# Antibody Substitutions Against a GNAT Family Acetyltransferase

The target was an acetyltransferase (GNAT) family protein from Pseudomonadota.

Target sequence: MLQRTPLATEAMYLMMRRVFADMGYRRYEWKCDALNAPSRAAATRLGFQFEGIFRQALVYKGRNRDTAWFSIIDAEWPALQTAFEKWLAPENFDKDGQQIRRLADFR

Starting antibody Fv, numbered sequentially along each chain: VH: QVQLVQSGAEVKKPGASVKVSCKASGYTSKYYFINWVRQAPGQGLEWMGDINFNNGELQYDKKFQGRVTMTRDTSISTAYMELSRLRSDDTAVYYCARVEDESDDYYDFDVWGQGTTVTVSS VL: DIQMTQSPSFLSASVGDRVTITCRASQGISSYLAWYQQKPEKAPKRLIYAADKLASGVPSRFSGSGSGTEFTLTISSLQPEDFATYYCQQGSYFPITFGQGTKLEIK

All structures and outcomes were computed rather than measured, with each effect inferred from a predicted interface.

## 1. Light phenylalanine 94 to tyrosine

Changing light phenylalanine 94 to tyrosine was predicted to be tolerated, leaving the starting design as the incumbent. This CDR-L3 residue kept its backbone hydrogen bond and packing with target Leu35 but no longer rested against Arg40. The added hydroxyl found no hydrogen-bonding partner on the target.

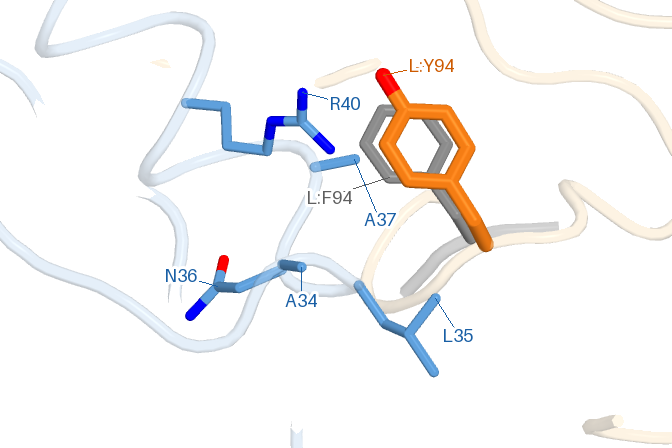
Light phenylalanine 94 (gray) to tyrosine (orange), with target Leu35, Ala37 and Arg40 in blue. Throughout, dashed lines are the polar contacts of just the one model drawn; a bond that most other predictions lack is treated as absent in the text.

## 2. Heavy glutamate 57 to asparagine

The calculation disfavored heavy glutamate 57 to asparagine. In CDR-H2, the glutamate had formed a salt bridge with target Arg40 and lain against Phe50 and Phe70. Asparagine may have been too short to span this patch, but the mutant could not be placed reliably on the target.

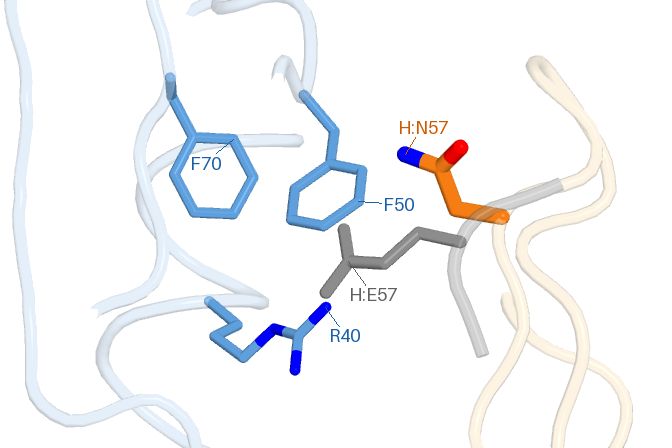
Heavy glutamate 57 to asparagine, with target Arg40, Phe50 and Phe70.

## 3. Heavy arginine 98 to glutamine

Heavy arginine 98 to glutamine ranked level with the incumbent and was not retained. The CDR-H3 arginine had held a positive charge near target Arg102. Glutamine removed that apparent repulsion but made no stable contact of its own.

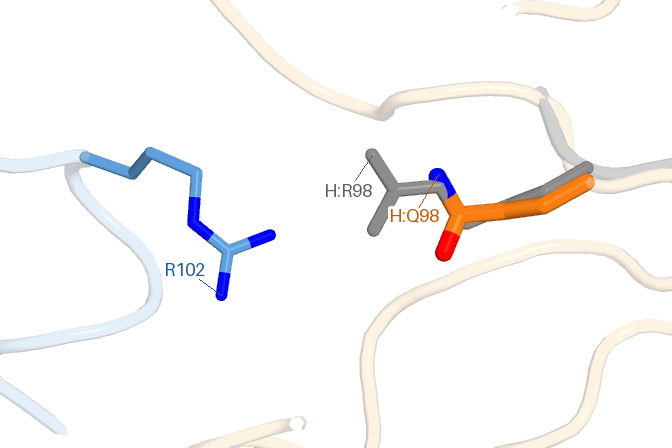
Heavy arginine 98 to glutamine, with target Arg102.

## 4. Heavy arginine 98 to aspartate

Heavy arginine 98 to aspartate also left the ranking essentially unchanged. Although opposite in charge to target Arg102, the short aspartate formed no salt bridge with it. Positive, neutral and negative residues thus fared alike, suggesting that charge here mattered little.

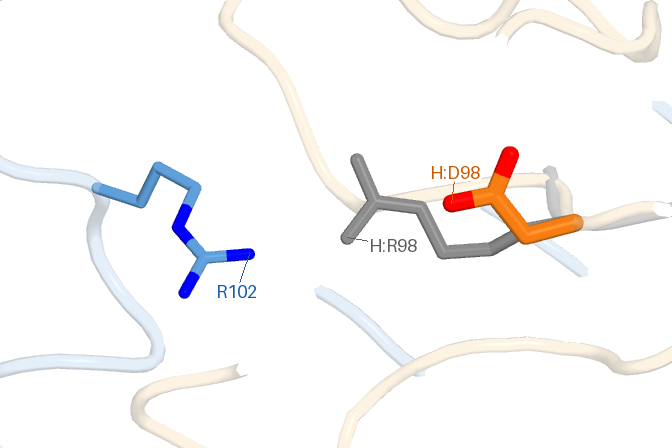
Heavy arginine 98 to aspartate, with target Arg102.

## 5. Heavy glutamate 57 to tyrosine

Heavy glutamate 57 to tyrosine was predicted to be tolerated but did not displace the incumbent. Tyrosine gave up the salt bridge, still packed against target Arg40 and Phe50, and met Ile53 instead of Phe70. Set beside the asparagine mutant, this suggested that a long side chain with good packing could do without the charge.

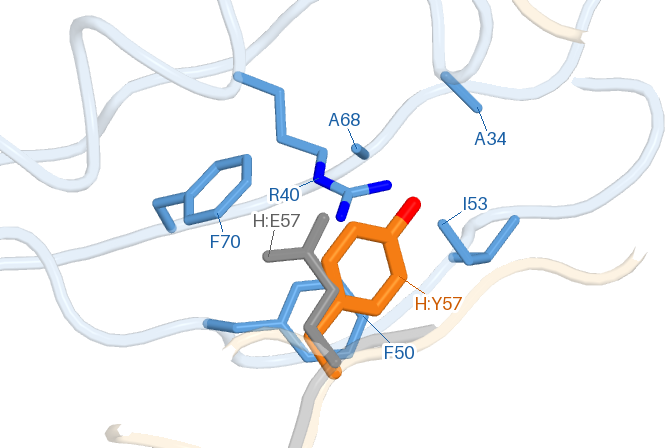
Heavy glutamate 57 to tyrosine, with target Arg40, Phe50, Ile53 and Phe70.

## 6. Light glycine 91 to serine

Light glycine 91 to serine was expected to hurt. This CDR-L3 glycine had only grazed target Ala37 and Pro38, and the mutant gave no dependable binding geometry, so contacts did not explain the result. The loop may have needed glycine's small size or backbone freedom.

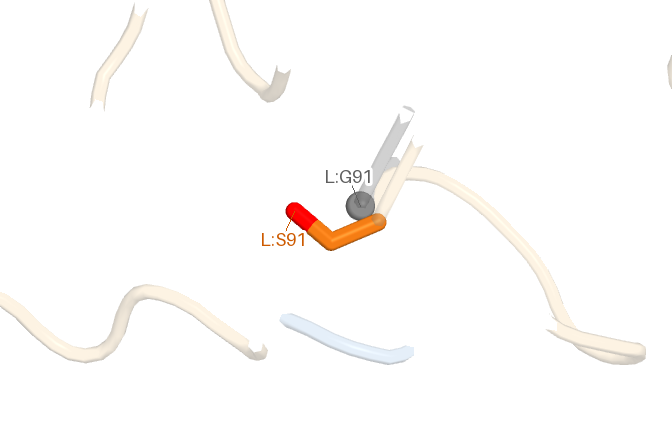
Light glycine 91 to serine, with no target residue near enough to be drawn.

## 7. Heavy glutamine 59 to isoleucine

The calculation was indifferent to heavy glutamine 59 to isoleucine, and the incumbent stood. Lacking an amide, the new CDR-H2 side chain lost the hydrogen bond to the backbone of target Ala34 while staying against Arg40. That bond appeared dispensable in this setting.

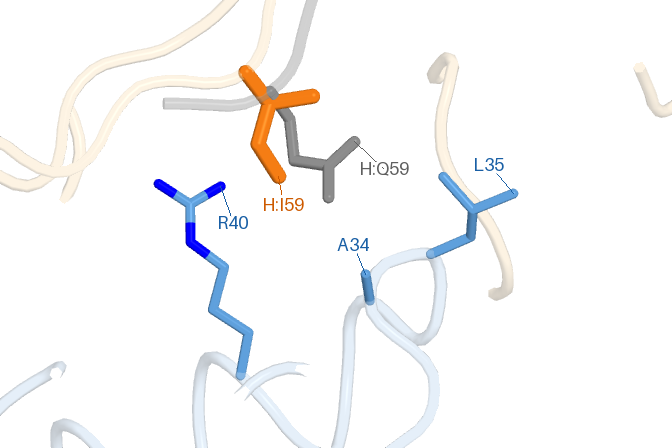
Heavy glutamine 59 to isoleucine, with target Ala34, Leu35 and Arg40.

## 8. Heavy aspartate 101 to proline

Heavy aspartate 101 to proline ranked higher, and this mutant became the incumbent. The CDR-H3 aspartate had merely brushed target Arg45, Arg102 and Ala104, whereas proline settled against Ala41 and Arg45 on a target helix. Heavy Glu57 also gained a backbone hydrogen bond with target Arg40. The compact nonpolar ring probably suited the helix surface and may have stiffened the loop.

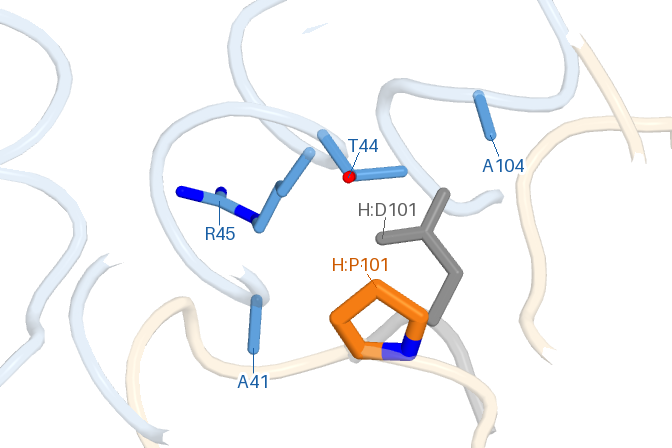
Heavy aspartate 101 to proline, with target Ala41, Thr44, Arg45 and Ala104.

## 9. Heavy phenylalanine 33 to glycine

Heavy phenylalanine 33 to glycine was predicted to be damaging. The CDR-H1 ring had covered target Arg40, Ala41 and Thr44, and glycine kept none of those contacts. Losses elsewhere included the salt bridge from heavy Asp50 to target Arg40, so the ring may also have supported its neighbors.

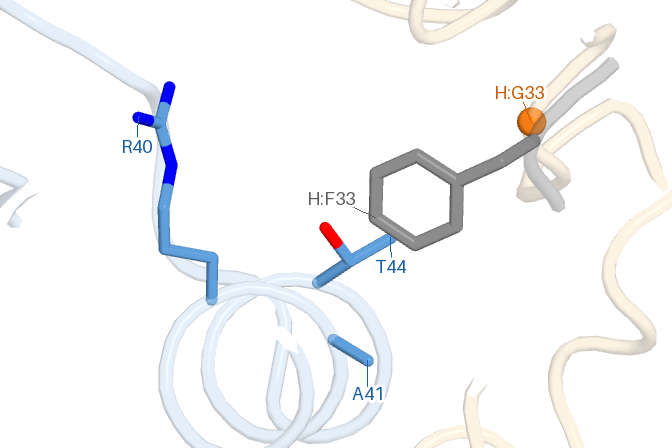
Heavy phenylalanine 33 to glycine, with target Arg40, Ala41 and Thr44.

## 10. Light phenylalanine 94 to leucine

The calculation favored light phenylalanine 94 to leucine, which joined heavy Pro101 in the incumbent. Leucine preserved the backbone hydrogen bond to target Leu35 and the packing against Leu35 and Arg40, but drew away from Ala37.

Elsewhere, light Tyr93 gained a hydrogen bond to target Asp33, heavy Asn55 met target Phe50, and heavy Pro101 reached target Thr44, while heavy Tyr27 and Glu57 gave up contacts. A smaller hydrophobic side chain may have let the antibody seat itself in a way that neither aromatic ring allowed.

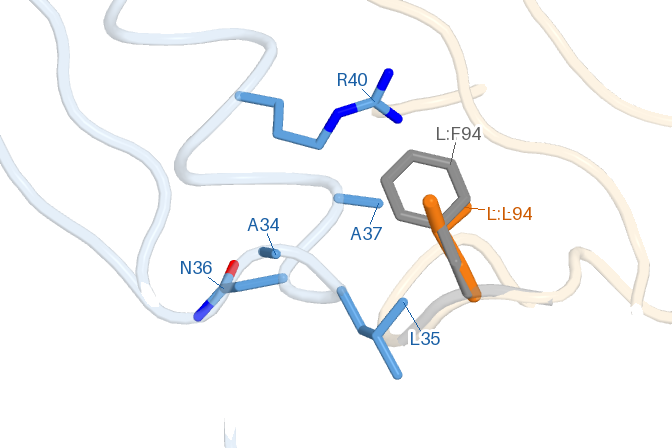
Light phenylalanine 94 to leucine, with target Leu35, Ala37 and Arg40.

## 11. Light lysine 53 to arginine

Light lysine 53 to arginine was expected neither to help nor to hurt and was set aside. The CDR-L2 lysine had made no lasting target contact, and arginine only skimmed target Leu2 and Gln3. New packing between light Ser31 and target Met1 brought no evident benefit.

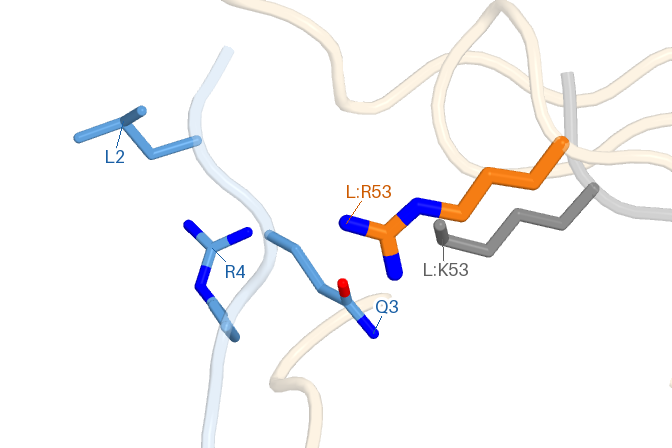
Light lysine 53 to arginine, with target Leu2, Gln3 and Arg4.

## 12. Light serine 92 to asparagine

With light serine 92 changed to asparagine, the mutant ranked alongside the incumbent without replacing it. Both CDR-L3 residues bonded to target Ala37 backbone to backbone, which probably explained why exchanging the small polar side chain mattered little.

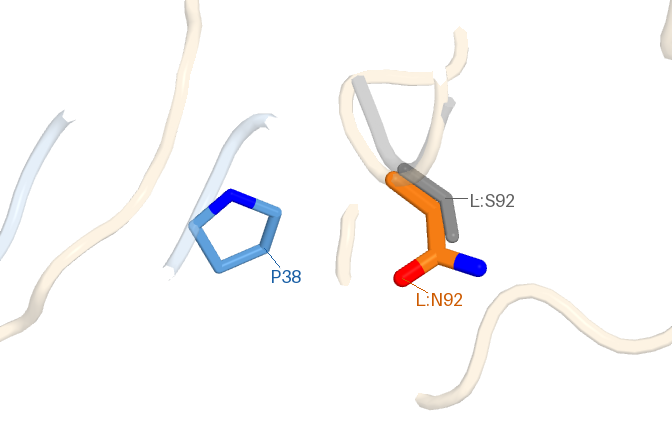
Light serine 92 to asparagine, with target Pro38.

## 13. Heavy asparagine 55 to aspartate

Heavy asparagine 55 to aspartate was predicted to be advantageous and was carried forward. The CDR-H2 asparagine had packed against Phe50 in a target strand. Aspartate kept this contact and added a hydrogen bond to the Phe50 backbone. Because the two side chains are similar in shape, the gain plausibly came from the carboxylate being a stronger acceptor for a backbone NH.

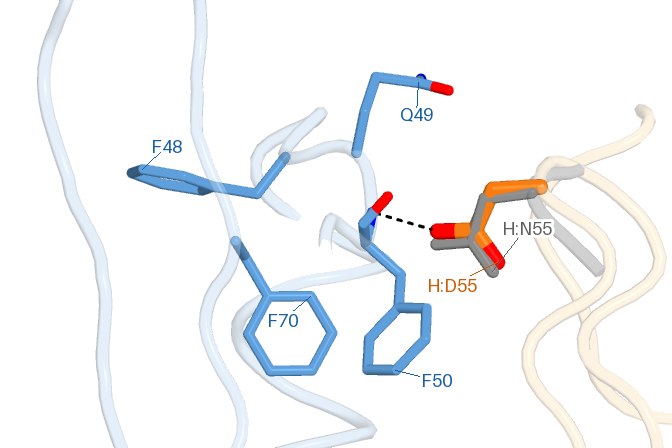
Heavy asparagine 55 to aspartate, with target Phe48, Gln49, Phe50 and Phe70.

## 14. Heavy tyrosine 31 to glutamate

Heavy tyrosine 31 to glutamate ranked lower than the incumbent. Like the CDR-H1 tyrosine, glutamate lay against target Ala104 and Arg107, and it added a salt bridge to Arg107 and packing with Thr44. Heavy Glu102 gained a hydrogen bond to target Gln99, but heavy Asn54 and Gln59 lost theirs to target Gln49 and Ala34, respectively. Those losses, or the missing aromatic surface, may have outweighed the new interactions.

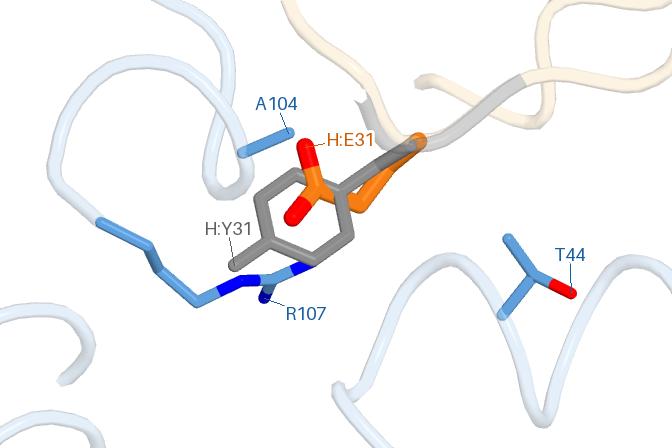
Heavy tyrosine 31 to glutamate, with target Thr44, Ala104 and Arg107.

## 15. Light lysine 53 to arginine

Light lysine 53 to arginine, now in the presence of heavy Asp55, was again predicted to be tolerated and was not kept. Neither side chain engaged the target consistently, as befitted a position at the margin of the interface.

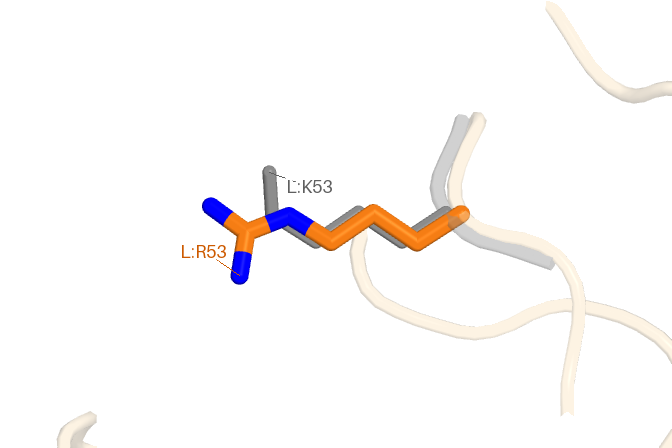
Light lysine 53 to arginine, with no target residue within drawing range.

## The resulting design

The best design combined heavy Pro101, light Leu94 and heavy Asp55. It ranked far higher than the starting antibody, and its interface was predicted with moderate confidence.

Final sequence: VH: QVQLVQSGAEVKKPGASVKVSCKASGYTSKYYFINWVRQAPGQGLEWMGDINFNDGELQYDKKFQGRVTMTRDTSISTAYMELSRLRSDDTAVYYCARVEPESDDYYDFDVWGQGTTVTVSS VL: DIQMTQSPSFLSASVGDRVTITCRASQGISSYLAWYQQKPEKAPKRLIYAADKLASGVPSRFSGSGSGTEFTLTISSLQPEDFATYYCQQGSYLPITFGQGTKLEIK

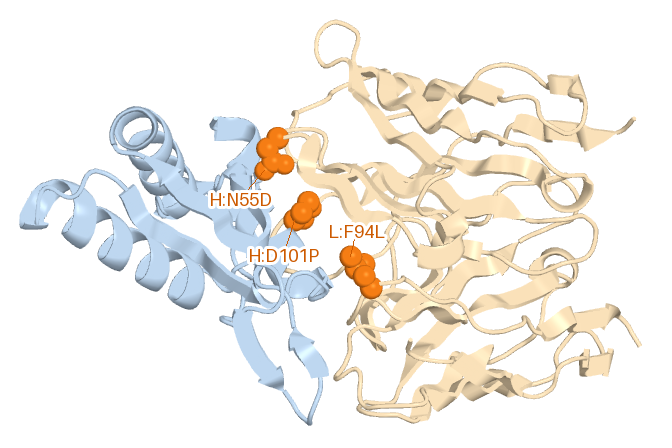
The whole complex, with the target in pale blue, the antibody in pale orange and the substituted side chains as orange spheres.

## What the predictions favored

The predictions favored nonpolar cover for the target helix around Arg40, Ala41, Thr44 and Arg45, supplied by an aromatic ring at heavy 33 and proline at heavy 101. Near target Phe50, they preferred a short carboxylate at heavy 55 and a longer side chain, glutamate or tyrosine, at heavy 57. Tyrosine at heavy 31 suited target Ala104 and Arg107. Light 92 and 94 held target Ala37 and Leu35 through backbone hydrogen bonds, with leucine preferred to either aromatic residue tried at 94.

The substitutions to avoid were glycine at heavy 33, asparagine at heavy 57, serine at light 91 and glutamate at heavy 31. Charge matching alone was a poor guide, since neither removing a like charge near target Arg102 nor adding a salt bridge to Arg107 raised the ranking. Predicted gains went instead with well-fitted packing and hydrogen bonding to the target's backbone.